A minibinder against a Streptomyces integrase

The starting design is a 93-residue helical minibinder that lies against a largely helical face of an integrase from Streptomyces. The target sequence may represent only one domain of that protein.

Target: MAHHDYAPDLLQTQREWTRTYQALAHAPASSNTALRRHLLDLSRYIAQTVPRAKQADLRRRAQGLS

Starting design: SAVEELLRAYTEEVPDFGSPAQYIFVVIDAAVVRGFSESDLRELAKMYVAAMLQEGVSREEIRSMLLEDARAAESAGYTTQARIFREEAEKLR

In silico complex, binder last:
Amino acid sequence: MAHHDYAPDLLQTQREWTRTYQALAHAPASSNTALRRHLLDLSRYIAQTVPRAKQADLRRRAQGLS
Amino acid sequence: SAVEELLRAYTEEVPDFGSPAQYIFVVIDAAVVRGFSESDLRELAKMYVAAMLQEGVSREEIRSMLLEDARAAESAGYTTQARIFREEAEKLR
């Protein structure tokens, strides 16, 4: 069983991704270019840093870990 | 399919997305970074445009949004996705 040790900066990045995702979920369709670009930049960083198999776990940990 | 699996995963996380178009963009974002096929990415881009049209976004504004999205994808190194967005924007001229 793999144990995760996510760096604090990575957890913070994932939290920002989740915030950006939720902002998009509640925003009107138009005029969201900055949010969409921000989400892509964060998604690219996470995809380059975190193995695909661990990305769902990172999302859960960033929401619930204290 | 890979597209269907991705849609299911994100629907389970945020089931009441206020804008179908914004939801489809999030799915595209995930598909792009996961290296989905050009065919899948084109399917999603068409869904994205269709959703924006159904939400009443003007053709001119959709074209502008797609060109901005293409620029962001190109800057991030996702050349195939940038091309797809530009092609969809051209259809709206």

All structures and binding effects described here are model predictions, and experiments might show otherwise.

The binder's second helix sets Phe25 against target Arg36, Asp29 against target Leu39 and Leu40, and Val33 against target Ser43 and Ala47. In the preceding loop, Phe17 rests on target Tyr21 and Ala25. From the fourth helix, Asp69 forms a salt bridge with target Arg36. Mutations are always in the binder, and each design is made from and compared with the incumbent, the best so far.

The first design has glutamate in place of Gly18, leucine in place of Val33 and aspartate in place of Ala76. It underperforms in silico. The original residues meet target Ala25, Ser43 and Arg44, respectively, among others, but the variant cannot be placed reliably, so the cause stays open.

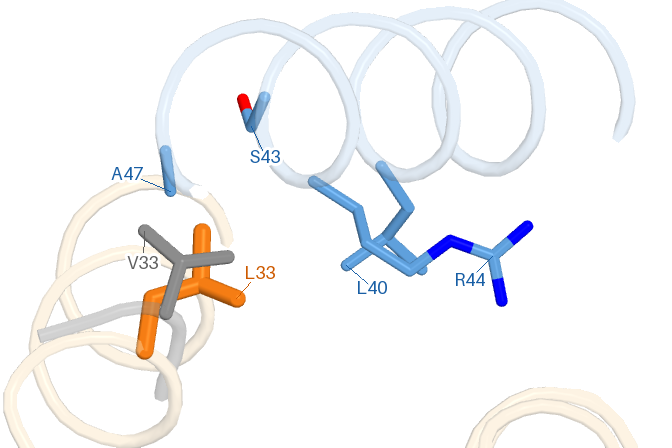
Leucine in place of Val33 near target Ser43 and Ala47, with the old side chain gray, the new one orange and target residues blue. In every panel, a dashed line is a polar contact in that particular model; a bond that most other predictions lack is treated as absent in the text.

With methionine in place of Glu13 and glycine in place of Ala76, the modelled interaction gets much weaker. No dependable pose emerges. Methionine cannot keep Glu13's salt bridge to target Arg59, and glycine may loosen the fourth helix.

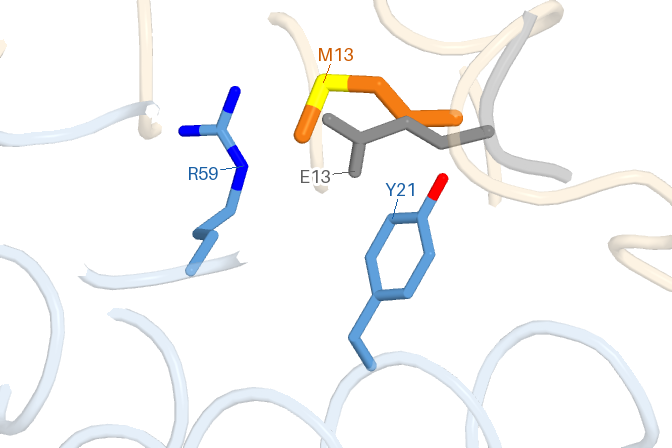
Methionine in place of Glu13, overlaid on the incumbent's pose near target Tyr21 and Arg59.

Asparagine in place of Gly18, serine in place of Glu68 and tryptophan in place of Ala76 are together disfavored by the calculation. Tryptophan may be too large where alanine meets target Leu40 and Arg44, though the new arrangement is uncertain.

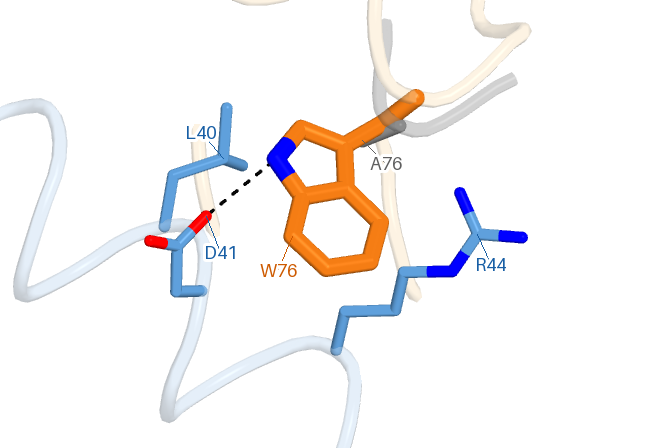
Tryptophan in place of Ala76, with target Leu40, Asp41 and Arg44.

A design with tryptophan in place of Glu13, isoleucine in place of Val14 and tyrosine in place of Glu61 underperforms badly in silico. Its contacts are unresolved. It again removes the charge facing target Arg59, but disturbed packing on target Tyr21 could also contribute.

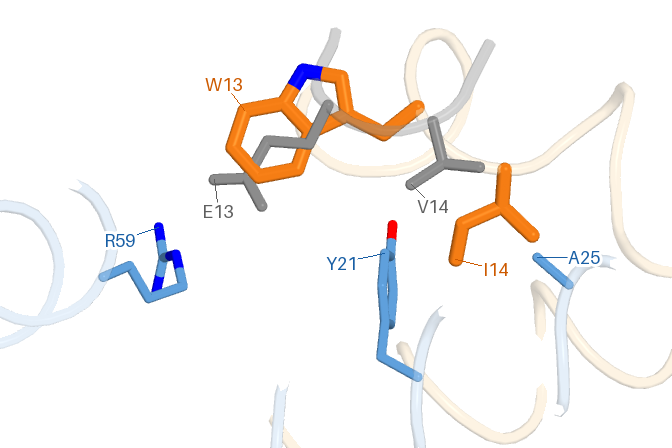
Tryptophan in place of Glu13 and isoleucine in place of Val14, overlaid on the incumbent's pose near target Tyr21 and Arg59.

Proline in place of Phe17, aspartate in place of Met65 and glutamate in place of Asp69 weaken the modelled interaction. The ring on target Tyr21 goes and the acid paired with target Arg36 lengthens, but no trustworthy structure shows what matters.

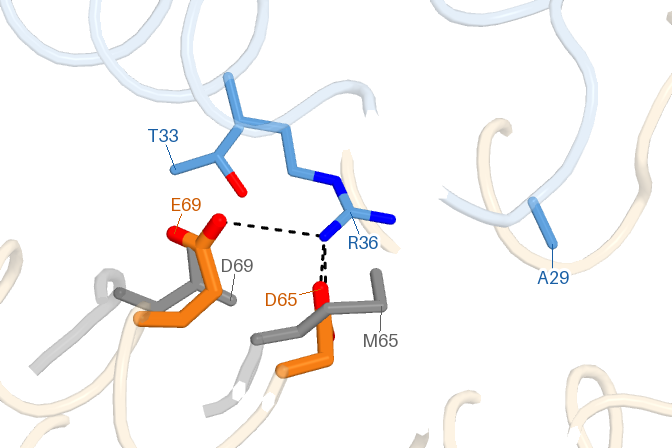
Aspartate in place of Met65 and glutamate in place of Asp69, near target Thr33 and Arg36.

With proline in place of Phe17, leucine in place of Asp29 and phenylalanine in place of Ala73, the modelled interaction gets much stronger. Leu29 gives up aspartate's hydrogen bonds to target Leu40 and Ser43 but still lies against target Leu39 and Leu40. Phe73 settles on target Leu40, which alanine only grazes. Covering these leucines with hydrocarbon instead of a charge plausibly outweighs losses in the loop, where Pro17 makes little contact and Gly18 loses its backbone hydrogen bond to target Ala25. This design becomes the incumbent.

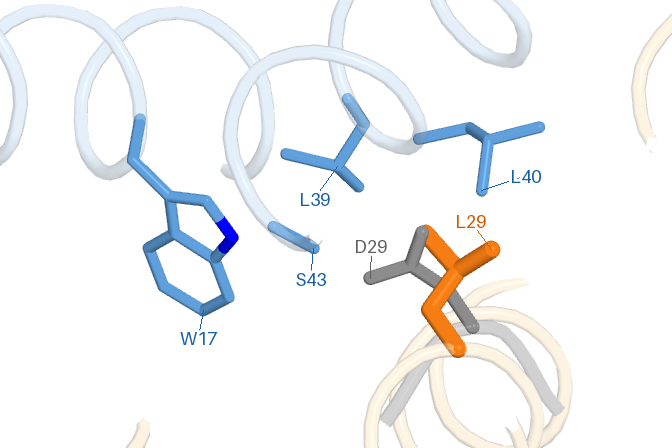
Leucine in place of Asp29, with target Leu39, Leu40 and Ser43.

Methionine in place of Val14, valine in place of Gly18 and glutamine in place of Phe25 are strongly disfavored by the calculation. Losing the ring that lies against target Arg36 is one possible cause, with no reliable pose to confirm it.

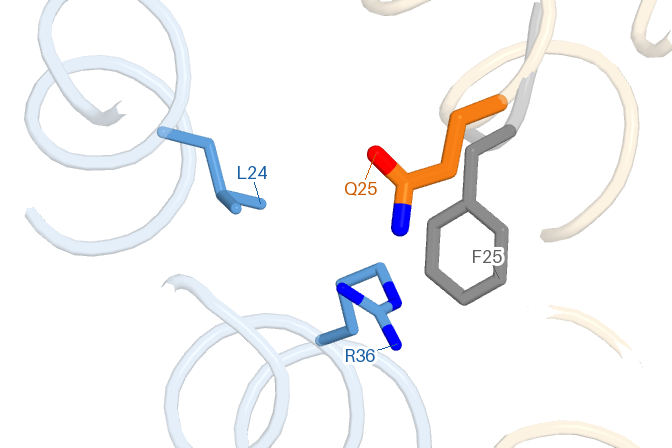
Glutamine in place of Phe25, with target Leu24 and Arg36.

The next design carries phenylalanine in place of Pro17, glutamate in place of Gly18 and isoleucine in place of Leu29, and it outperforms the incumbent in silico. The restored ring covers target Tyr21, Leu24 and Ala25. Glu18 regains the backbone bond to target Ala25 and leans on target His26, while Ile29 keeps the contacts with the target's leucines. A better seated loop is the likely reason, and all three mutations carry forward.

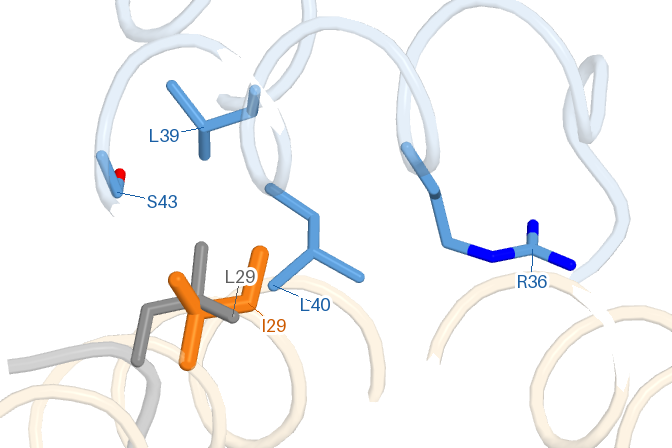
Isoleucine in place of Leu29, with target Leu39 and Leu40.

Proline in place of Phe17, with isoleucine in place of Met47, makes the modelled interaction much weaker. Proline reaches target Ala25 but leaves target Tyr21 and Leu24, while position 47 has no lasting contact either way. This suggests that proline's earlier success was owed to its companions, although Ile47 could affect the fold.

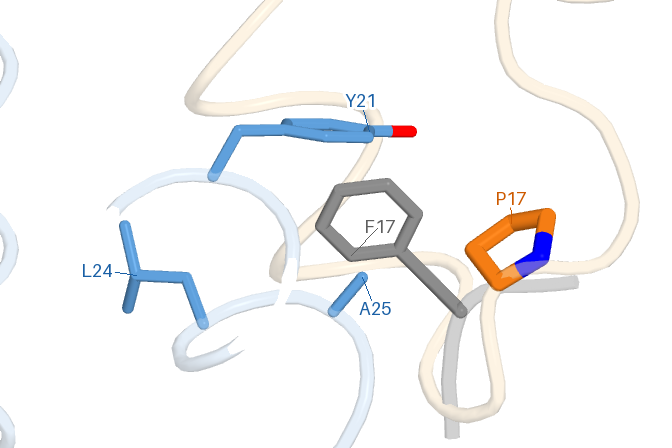
Proline in place of Phe17, with target Tyr21, Leu24 and Ala25.

Combining isoleucine in place of Gln22, alanine in place of Asp69 and glutamine in place of Ala76 gives a design that greatly underperforms in silico. The salt bridge to target Arg36 disappears, as does Gln22's hydrogen bond to the backbone of target Pro28. New contacts, from Ile22 to target Tyr21 and Gln76 to target Asp41, apparently fail to compensate.

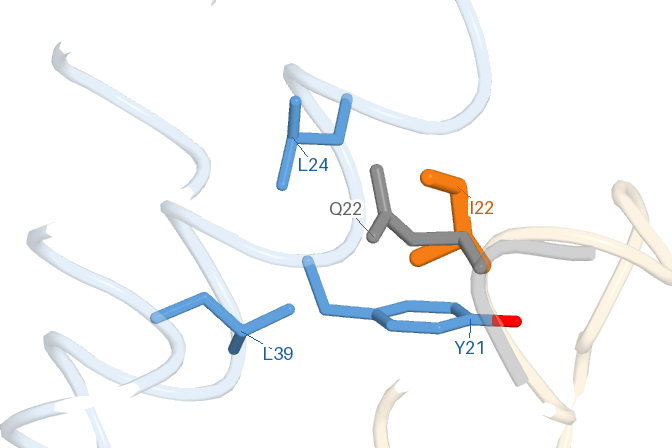
Isoleucine in place of Gln22 near target Tyr21 and Leu24, with the old binder overlaid on the new pose.

Tyrosine in place of Phe17, glutamine in place of Glu18 and glutamate in place of Asp69 are heavily disfavored by the calculation. The contacts do not explain this: those of the mutated positions persist, and Tyr17 even adds a hydrogen bond to the backbone of target Tyr21.

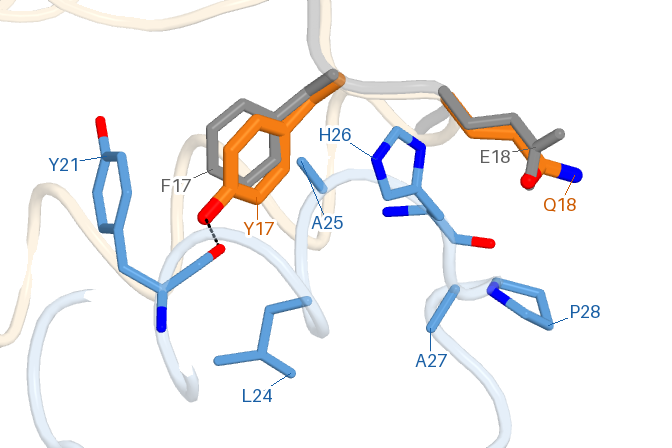
Tyrosine in place of Phe17 and glutamine in place of Glu18, near target Tyr21, Ala25 and His26.

With aspartate in place of Glu55, asparagine in place of Glu61 and phenylalanine in place of Tyr78, the modelled interaction gets weaker. Phe78 keeps tyrosine's contacts with target Leu40 and Arg44. The shorter residues at 55 and 61 no longer brush target Ala29 and Ser30, which may account for some of the loss.

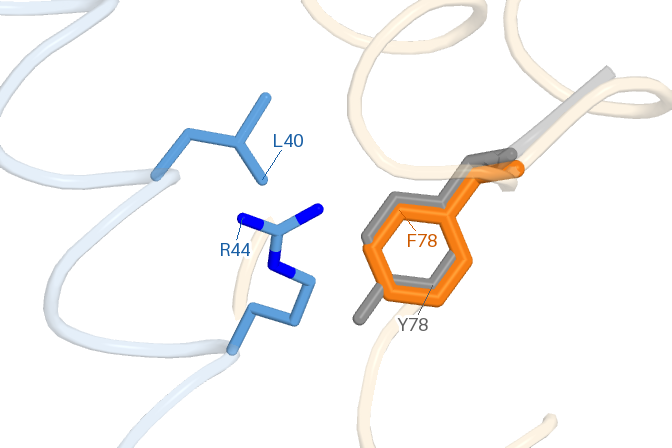
Phenylalanine in place of Tyr78, with target Leu40 and Arg44.

Phenylalanine in place of Glu12 and leucine in place of Val33 are favored by the calculation. Leu33 keeps valine's contacts with target Ser43 and Ala47 and extends to target Arg44, while position 12 makes no regular contact before or after. Fuller packing may explain the gain, in which case the first design probably suffered from its other mutations. Both mutations join the incumbent.

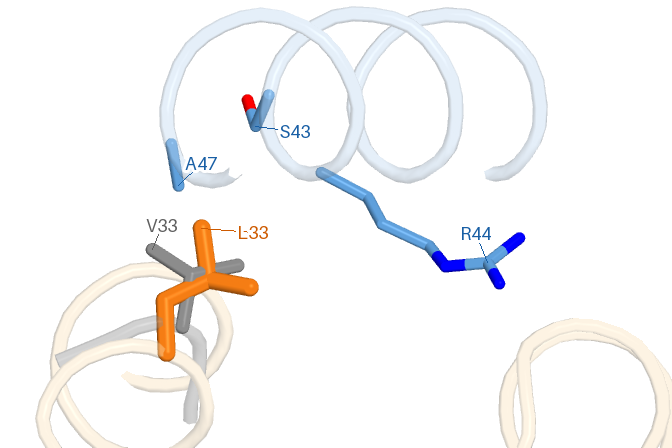
Leucine in place of Val33, with target Ser43, Arg44 and Ala47.

A design with isoleucine in place of Asp16 and phenylalanine in place of both Leu33 and Glu55 underperforms by a wide margin in silico. Phe33 adds contact with target Leu40, but Phe17 parts from target Leu24 and Gln22 from target Ala29. The added bulk may shift the binder.

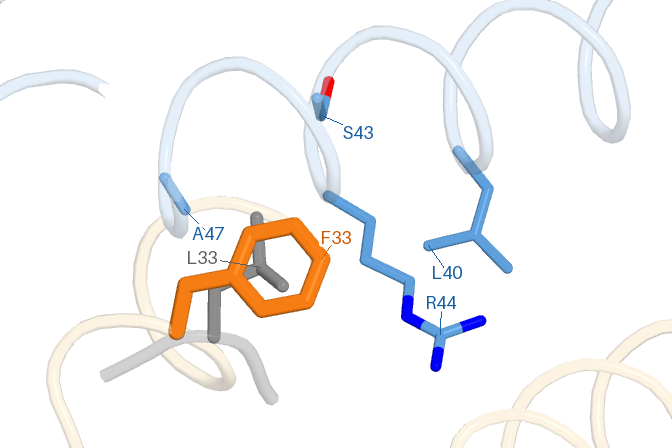
Phenylalanine in place of Leu33, with target Leu40, Ser43, Arg44 and Ala47.

Glycine in place of Ser19, alanine in place of Ile29 and asparagine in place of Asp69 leave the modelled interaction far weaker. The pose is uncertain, but alanine would cover less of target Leu39 and Leu40, and asparagine has no charge to offer target Arg36.

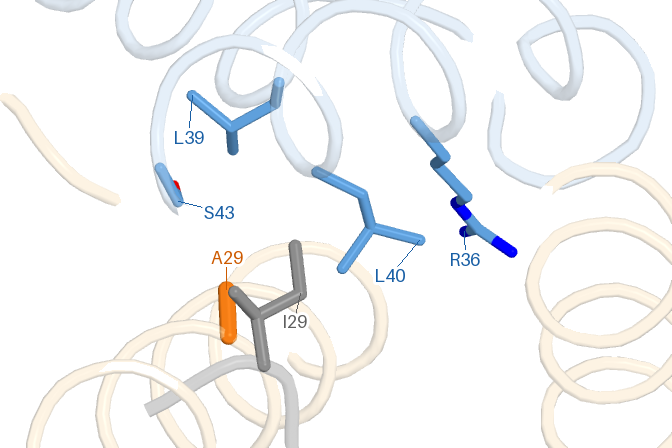
Alanine in place of Ile29, with target Leu39 and Leu40.

Histidine in place of Phe17, paired with lysine in place of Glu61, is disfavored by the calculation. Lys61 gains a hydrogen bond to the backbone of target Ser30, but His17 only skims target Tyr21, and Glu18 loses its backbone bond to target Ala25. The smaller, more polar ring seems to anchor the loop less well.

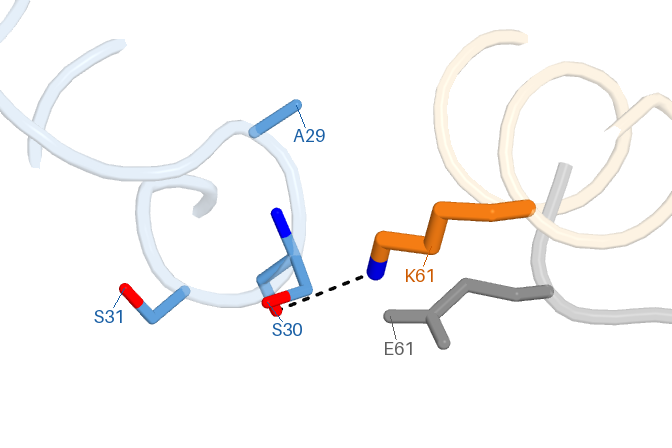
Lysine in place of Glu61, with target Ala29, Ser30 and Ser31.

The best design overall has phenylalanine in place of Glu12, glutamate in place of Gly18, isoleucine in place of Asp29, leucine in place of Val33 and phenylalanine in place of Ala73. It far outperforms the start in silico, and its interface is predicted with confidence.

Its sequence: SAVEELLRAYTFEVPDFESPAQYIFVVIIAAVLRGFSESDLRELAKMYVAAMLQEGVSREEIRSMLLEDARAFESAGYTTQARIFREEAEKLR

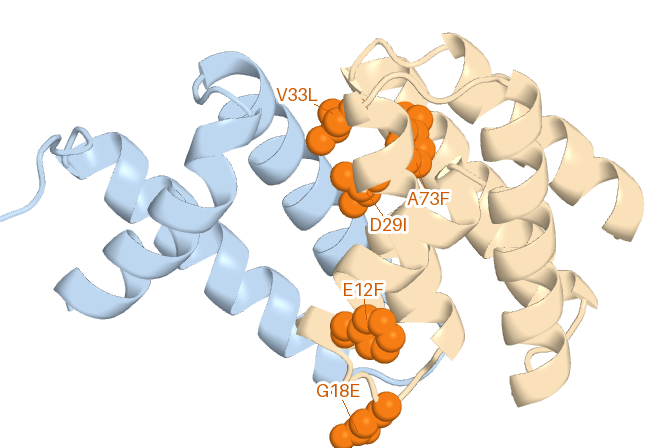
The final complex, with the target pale blue, the binder pale orange and side chains that differ from the start as orange spheres.

Against this target, the predictions favor a hydrophobic center: isoleucine or leucine at binder position 29 over target Leu39 and Leu40, phenylalanine at 73 alongside, and leucine at 33 by target Ser43, Arg44 and Ala47. They also favor Phe17 on target Tyr21, with Glu18 bonded through its backbone to target Ala25, Gln22 bonded to the target's loop, and Phe25 and Asp69 at target Arg36.

Designs that replace binder Glu13, Asp69 or Ala76 are all disfavored, as are those with alanine at 29, phenylalanine at 33, or tyrosine or histidine at 17. A charge at 29 and proline at 17 also appear best avoided. Because the mutations come in groups, each of these preferences is an inference.